Designing an antibody against an Hpt domain-containing protein

Our target was an Hpt domain-containing protein from Bdellovibrionota, or possibly one domain of it. The site spanned its N-terminal segment and first helix, another helical patch, and the C-terminal tail.

Target sequence: MQVPVELKIKYLSRRIQDIEKLKVSLDQGDYTLAVKLGHQVKGNAVTFDVPQIAFIGLEIEKAAKKQDKERVKILVEKMESAIANAQSSIHA

Starting antibody Fv: VH: QVHLQQSGAELMKPGASVKISCKASGYTFKIHDLEWVKQRPGHGLEWIGDIIIPPDDPNYNENFKGKATFTADSSSNTAYMQLSSLTSEDSAVYYCARMTKKKKEIDVYWGQGTLVTVSA VL: DIVMTQSPSSLTVTAGEKVTMSCKSSQSLSRRLGLRYYLTWYQQIPGQPPKLLIYWDSTRISGVPDRFTGSGSGTDFTLTINSVQAEDLAVYYCQNYNPIRITFGAGTKLELK

This is the structural model for those sequences.
């Protein structure tokens, strides 16, 4: 049920690092990281009490498989914003 | 109350692989973080990486990517670290450690250590 | 990577003395929720696994005696043992606890005269 707050902090920090790498790879036309991140977040975001990004992860995975660069970029920014909101709401 | 029991000492030849286990007992399946740490004789502590379980989210120190691989079996409360392509530099005591949180306090439980000796 | 430099490498003291040891990071450490720094102190008695003493730069674990005090900020951190006891003979490690990468200092060995 409850995820320890330190692990939620760690999870969110790792996803921000993934987004930084993903932005670089997208500019190079490489969708591999976007598919991987989308699939991962879709599968585990609920467990870390951030269900709002699970759906975004699904949408990223779908868009990345179609190599829809513009939609992936929009979704990545949406996920980045959702993660930032989740980080700011963690008040131990 | 949380106890981490590691597998026993290993005597290995160069080039081999070894798999160290870390079995948790005491309590209750929860999301937890398991750290792996290396300590060479006469040297300090070196962080290898961690894995958040479940679902498995491994994270490796760049210096150990390709050397260490983390897995877990949630049904047996056992985590594993495999070290590949062993050399004398891999001779060390290896620890697993688990962070827990009770109320608002953090604590870290350590396994007893596993000595790996790599001899030519 | 953030390098953690501990000084001195060893200390020899008399029981009851006040001991201070330094841990410096190559750059400012991350802060938990904008508050305390992710700086941890471990004690390792020979032949035993490390034992957590202090986390979030200054928070003592329950059961750790009051004589242990963590302080500092930014890049400069200190572990103080107010009145050294025989059971305090150990190596003390500082640790940068970072969500992505953890690094340890090389340790400060405390010996009794």
């Amino acid at each position: 049920m409850q995820v320890p707050v330190e692990l939620k902090i760690k999870y969110l920090s790792r996803r921000i690092q993934d987004i930084e790498k993903l932005k670089v790879s997208l500019d190079q036309g490489d969708y591999t990281l976007a598919v991987k991140l989308g699939h991962q977040v879709k599968g585990n975001a609920v467990t870390f009490d951030v269900p709002q990004i699970a759906f975004i992860g699904l949408e990223i995975e779908k868009a990345a498989k179609k190599q829809d660069k513009e939609r992936v970029k929009i979704l990545v920014e949406k996920m980045e914003s959702a993660i930032a909101n989740a980080q700011s709401s963690i008040h131990a | 109350q949380v106890h981490l029991q590691q597998s026993g000492a290993e005597l290995m030849k160069p080039g081999a692989s070894v798999k160290i286990s870390c079995k948790a007992s005491g309590y209750t399946f929860k999301i937890h973080d398991l750290e792996w740490v290396k300590q060479r004789p006469g040297h300090g502590l070196e962080w290898i990486g961690d894995i958040i379980i479940p679902p498995d989210d491994p994270n490796y120190n760049e210096n150990f990517k390709g050397k260490a691989t983390f897995t877990a079996d949630s049904s047996s409360n056992t985590a594993y670290m495999q070290l590949s392509s062993l050399t004398s530099e891999d001779s060390a005591v290896y620890y697993c450690a688990r962070m827990t949180k009770k109320k608002k306090e953090i604590d870290v439980y350590w396994g007893q250590g596993t000595l790996v000796t790599v001899s030519a | 990577d953030i390098v953690m430099t501990q000084s001195p490498s060893s200390l020899t003291v008399t029981a009851g003395e006040k001991v201070t040891m330094s841990c410096k990071s190559s750059q400012s450490l991350s802060r938990r929720l904008g508050l305390r720094y992710y700086l941890t102190w471990y004690q390792q008695i020979p032949g035993q696994p490390p034992k957590l003493l202090i986390y979030w730069d200054s928070t003592r674990i329950s059961g750790v005696p009051d004589r242990f005090t963590g302080s500092g900020s930014g890049t400069d951190f200190t572990l103080t043992i107010n009145s050294v006891q025989a059971e305090d003979l150990a190596v003390y490690y500082c640790q940068n606890y970072n969500p992505i990468r953890i690094t340890f200092g090389a340790g400060t060995k405390l010996e009794l005269k």

All structures and outcomes here were model-based predictions, and none was tested experimentally. Numbering runs sequentially along each chain. I'll call antibody residues heavy or light; the others belong to the target. Each mutant was made from the best design so far, the template.

Mutant 1. With heavy Met99 to Leu and light Ile100 to Leu, affinity was predicted to stay about the same. Heavy 99 gave up its packing against Glu6 and Leu7, while light 100 kept Arg14 and traded Gln17 for Ser13. Both positions remained hydrophobic, which perhaps softened the change. The starting design remained the template.

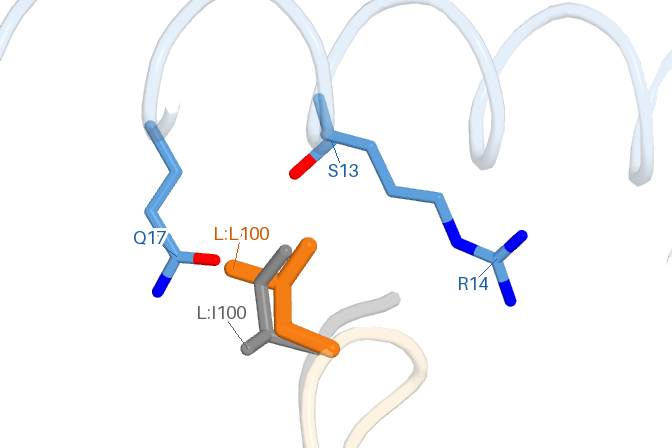
Light Ile100 to Leu beside target Ser13, Arg14 and Gln17, with the old side chain gray, the new orange and the target blue. Throughout, dashed lines are the polar contacts of just the one model drawn; the discussion ignores those that don't recur across predictions.

Mutant 2. Benchmarked against the template, heavy Ile31 to Val, Pro55 to Phe and Asp57 to Glu, with light Ile100 to Leu, ranked higher for predicted binding. The pose shifted, and heavy Val31 left Thr47 to lie along Met1, Val3 and Pro4. Heavy Phe55 reached Phe48, plausibly a favorable aromatic pairing, while heavy Glu57 preserved the salt bridges to Arg14 and Arg15. Light Leu100 added Ser13. No replacement could be credited alone, and all went forward.

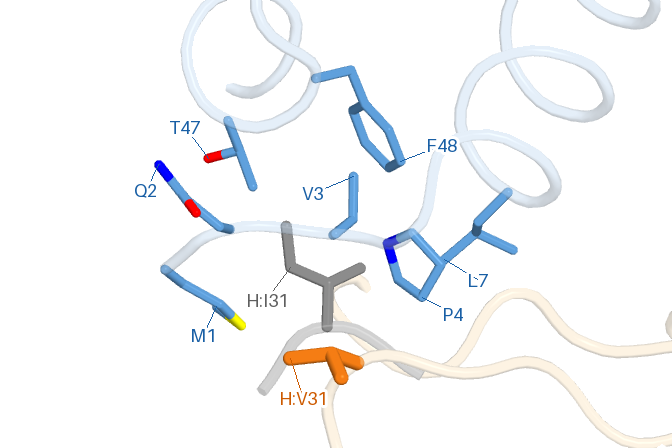
Heavy Ile31 to Val near target Met1, Val3, Pro4 and Thr47.

Mutant 3. Heavy Glu35 to Asp, Ile52 to Asp, Asn59 to Glu and Thr100 to Asn together were a large predicted loss for binding. No reliable pose emerged. In the template, heavy Ile52 had nestled against Leu7, Lys10, Arg14 and Phe48, a partly greasy spot where burying a carboxylate was probably costly. Shortening heavy 35 may also have strained its salt bridge to Lys10.

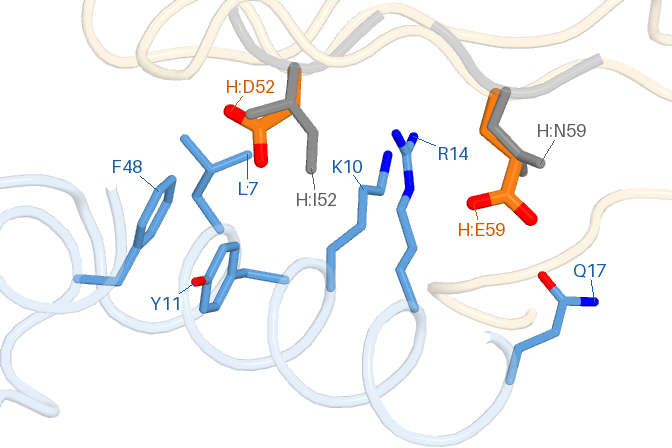
Heavy Ile52 to Asp and Asn59 to Glu, laid onto the template's pose, near target Leu7, Lys10, Arg14 and Phe48.

Mutant 4. With heavy Asp50 to Gln, Ile52 to Tyr, Pro58 to Glu and Asn59 to Lys, modelled recognition deteriorated sharply. The antibody could not be placed with confidence. Heavy Asp50 had bridged Lys10 and Arg14, and heavy Asn59 had rested on Arg14, so losing an acid and adding a lysine there likely disfavored this basic patch. Tyrosine may also have crowded heavy 52.

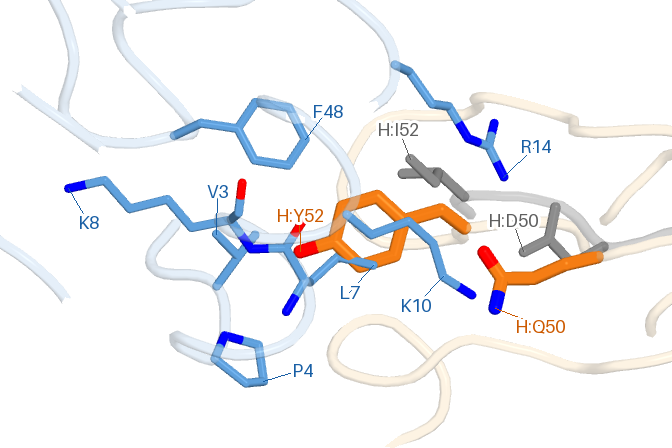
Heavy Ile52 to Tyr and Asp50 to Gln, laid onto the template's pose, near target Leu7, Lys10, Arg14 and Phe48.

Mutant 5. Given heavy Lys30 to Arg, Glu57 to Gln and Thr100 to Gln, plus light Gly34 to Val, affinity was expected to decrease. Neutralizing heavy 57 removed its salt bridges to Arg14 and Arg15, a likely contributor. Heavy 100 also came off Glu6, and light 34 lost a backbone hydrogen bond to His91.

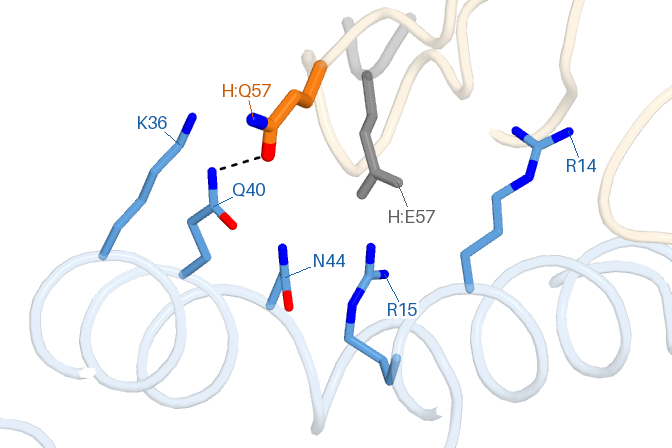
Heavy Glu57 to Gln near target Arg14, Arg15 and Gln40.

Mutant 6. Compared with the template, heavy His32 to Phe with light Leu100 to Tyr ranked higher for computed binding. Heavy 32 still lay against Pro4, whose nonpolar ring may have suited phenylalanine better. Light Tyr100 kept the packing on Ser13, Arg14 and Gln17 and added a hydrogen bond to the Ser13 backbone. Either could have helped, and both were kept.

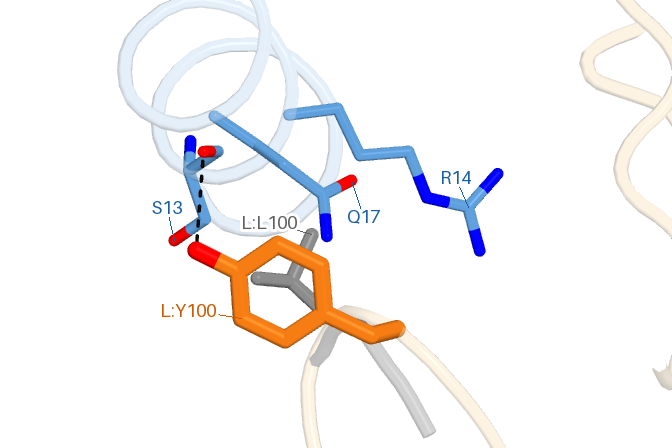
Light Leu100 to Tyr beside target Ser13, Arg14 and Gln17.

Mutant 7. Heavy Val31 to Leu and Ile52 to Leu, with light Arg32 to Val and Leu33 to Tyr, were a predicted loss for binding. Heavy 31 let go of Val3. Heavy 52 exchanged Lys10 and Phe48 for Arg14, suggesting that shape mattered as well as hydrophobicity. Light 32 forfeited its salt bridge to Glu6, and light 33 its faint contact with Ile9 and Ile90.

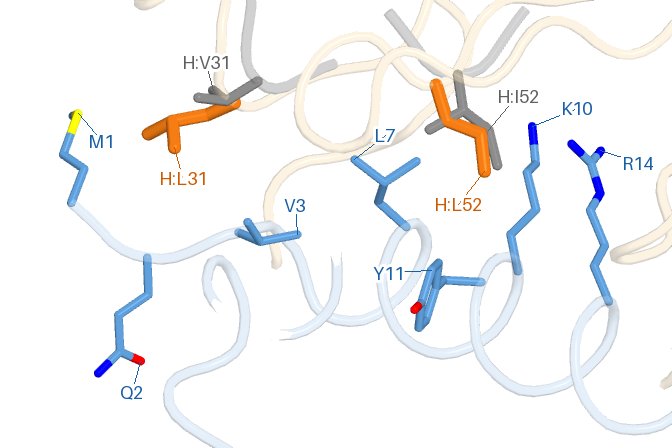
Heavy Val31 to Leu and Ile52 to Leu near target Met1, Val3, Leu7, Lys10 and Arg14.

Mutant 8. Once heavy Met99 to Leu and Thr100 to Val were made, predicted recognition deteriorated greatly. Heavy Leu99 picked up Pro4 and Glu6 as heavy Val100 lost them, and heavy Phe32 slipped off Pro4. The same leucine had been tolerated in mutant 1, albeit in another background, so suspicion fell on valine, which resembles threonine but lacks its hydroxyl.

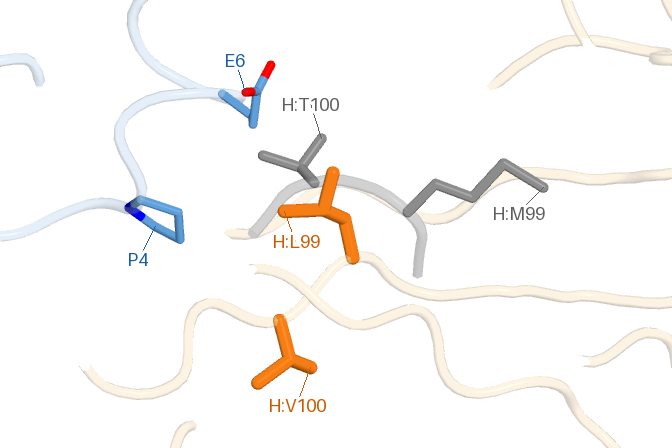
Heavy Thr100 to Val and Met99 to Leu near target Pro4 and Glu6, with the template laid onto the new pose.

Mutant 9. With light Leu33 to Ile and Arg36 to Lys, affinity was predicted to decrease. Light 33 had brushed Ile9 and Ile90 and now leaned on His91, while light 36 had no lasting contact in either form. These small changes did not clearly explain the result.

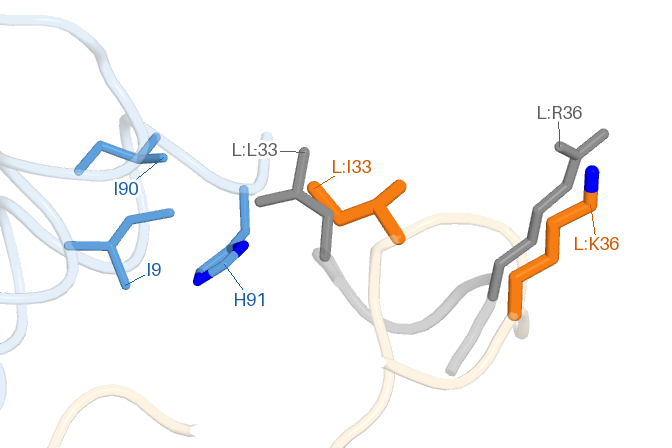
Light Leu33 to Ile and Arg36 to Lys, with target Ile9, Ile90 and His91.

Mutant 10. Benchmarked against the template, heavy Asp50 to Glu with light Tyr100 to Asp ranked far lower for predicted binding. The longer acid at heavy 50 held Lys10 but lost Arg14, so charge alone apparently did not secure that bridge. Light Asp100 only grazed Ser13 and Gln17, giving up the tyrosine's packing and hydrogen bond.

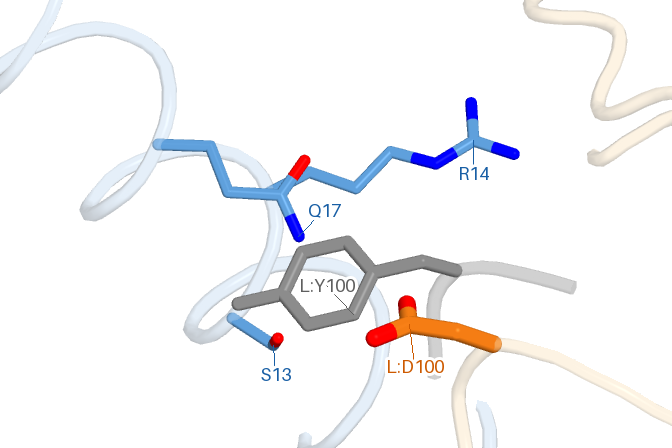
Light Tyr100 to Asp beside target Ser13, Arg14 and Gln17.

Mutant 11. Heavy Pro54 to Leu, Phe55 to Pro and Glu105 to Lys, with light Arg32 to Asn, were a large computed loss for binding. The model settled on no dependable pose. Previously, heavy 54 and 55 had covered Leu7, Asn44 and Phe48, and light Arg32 had paired with Glu6. Moving the proline may have reshaped CDR-H2 just as its aromatic ring disappeared.

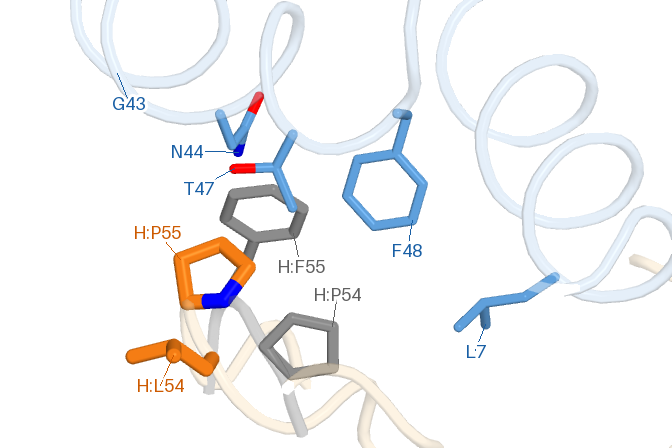
Heavy Phe55 to Pro and Pro54 to Leu near target Leu7, Asn44 and Phe48.

Mutant 12. After heavy Lys102 to Val, with light Tyr38 to Thr, Asp57 to Ala and Tyr100 to Leu, modelled recognition improved. Heavy Val102 settled against Pro4, which the lysine had only skimmed, plausibly a better nonpolar match. Light Leu100 retained the tyrosine's packing without its hydrogen bond, light Thr38 lost Glu6, and light 57 still made no steady contact. Heavy Glu57 also regained its bonds to Arg14. The whole set became the template, with individual contributions unresolved.

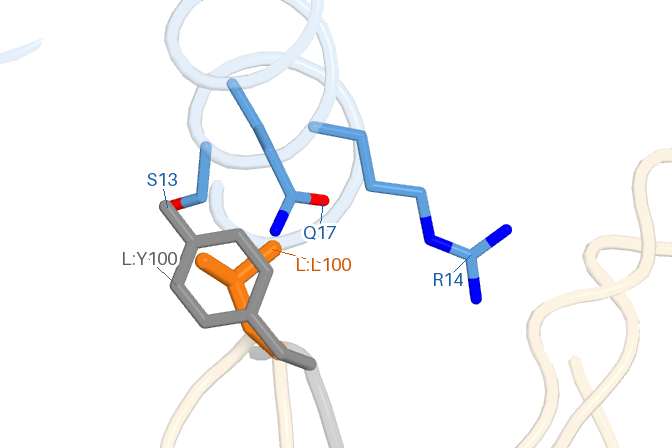
Light Tyr100 to Leu beside target Ser13, Arg14 and Gln17.

Mutant 13. Given heavy Lys101 to Ile and light Leu33 to Ile, affinity was expected to decrease steeply. Heavy 101 kept its backbone hydrogen bond to Glu6, but light 33 lost Ile9, Ile90 and Ala92. As perhaps in mutant 9, branching nearer the backbone may have fitted poorly there. Heavy Lys65 also approached the like-charged target Lys21.

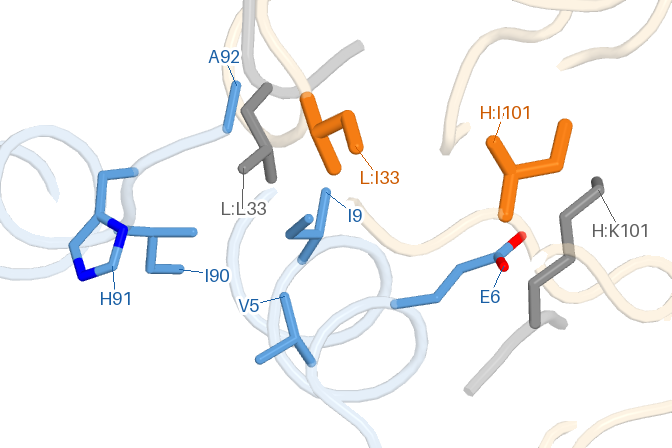
Light Leu33 to Ile and heavy Lys101 to Ile near target Glu6, Ile9, Ile90 and Ala92.

Mutant 14. Set against the template, heavy Pro54 to Leu and Lys101 to Ile ranked far lower for predicted binding. The pose shifted, heavy 54 moved from Leu7 to Met1, and heavy Phe55 lost Tyr11. Proline's rigidity may have positioned that loop, although heavy Ile101, still bonded to Glu6 through the backbone, could have shared the blame.

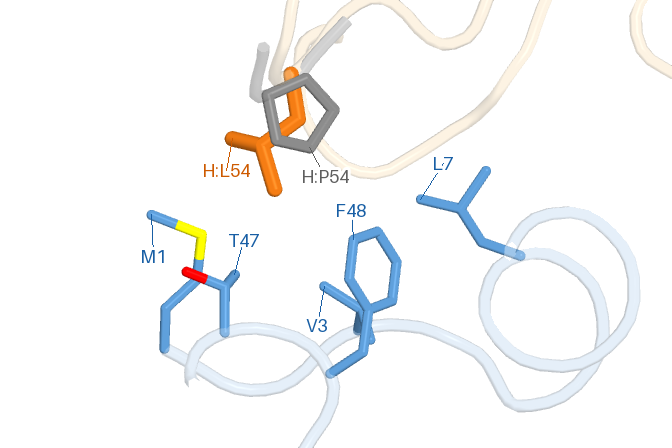
Heavy Pro54 to Leu near target Met1, Leu7 and Phe48.

Mutant 15. Heavy Thr100 to Phe and Lys101 to Asn were a predicted loss for binding. The phenylalanine reached beyond Pro4 to Glu6 and Leu7, but heavy 101 lost its backbone hydrogen bond to Glu6. The broader packing may have come at the expense of the CDR-H3 backbone's fit.

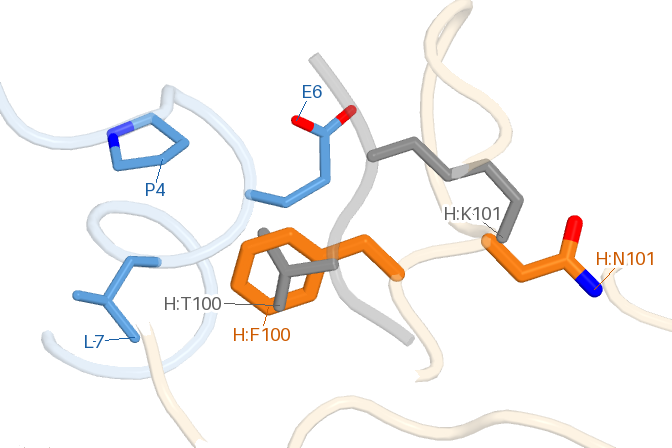
Heavy Thr100 to Phe and Lys101 to Asn near target Pro4, Glu6 and Leu7.

Mutant 16. With heavy Phe32 to Leu, Asp33 to Val, Glu35 to Gln and Thr100 to Val, predicted recognition deteriorated severely. No trustworthy pose was found. Heavy Asp33 and Glu35 had both formed salt bridges to Lys10, so losing their charges was a likely cause, though heavy 32 and 100 had also supported Pro4.

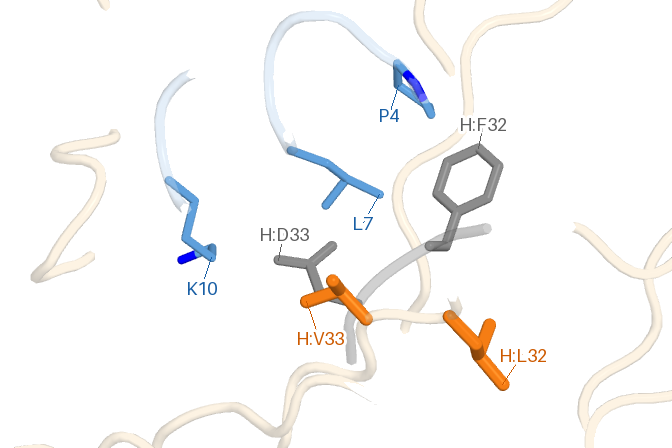
Heavy Asp33 to Val and Phe32 to Leu near target Pro4, Leu7 and Lys10.

The best design overall was mutant 12, built on mutants 2 and 6. It ranked far above the start for predicted binding, with a confidently modelled interface.

Final sequence: VH: QVHLQQSGAELMKPGASVKISCKASGYTFKVFDLEWVKQRPGHGLEWIGDIIIPFDEPNYNENFKGKATFTADSSSNTAYMQLSSLTSEDSAVYYCARMTKVKKEIDVYWGQGTLVTVSA VL: DIVMTQSPSSLTVTAGEKVTMSCKSSQSLSRRLGLRYTLTWYQQIPGQPPKLLIYWASTRISGVPDRFTGSGSGTDFTLTINSVQAEDLAVYYCQNYNPLRITFGAGTKLELK

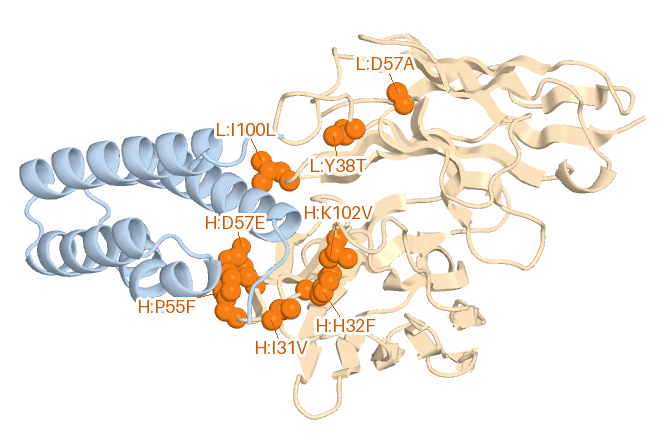
The final complex, with the target pale blue, the antibody pale orange and side chains differing from the start as orange spheres.

So what did this target want? The predictions favored acids facing Lys10, Arg14 and Arg15, namely heavy Asp33, Glu35, Asp50 and Glu57. Beside them, they favored nonpolar shapes: heavy Ile52 and Pro54 on Leu7, heavy Phe55 on Tyr11 and Phe48, and heavy Val31, Phe32 and Val102 around the N-terminal Met1, Val3 and Pro4. Light 33 did best as leucine near Ile9 and the tail, and light 100 as leucine or tyrosine across Ser13, Arg14 and Gln17.

They argued against neutralizing those acids, lengthening heavy 50, putting charge or bulk at heavy 52, placing a short acid at light 100, or replacing heavy Pro54, Thr100 or Lys101. Because replacements always came in groups, each preference remained an inference.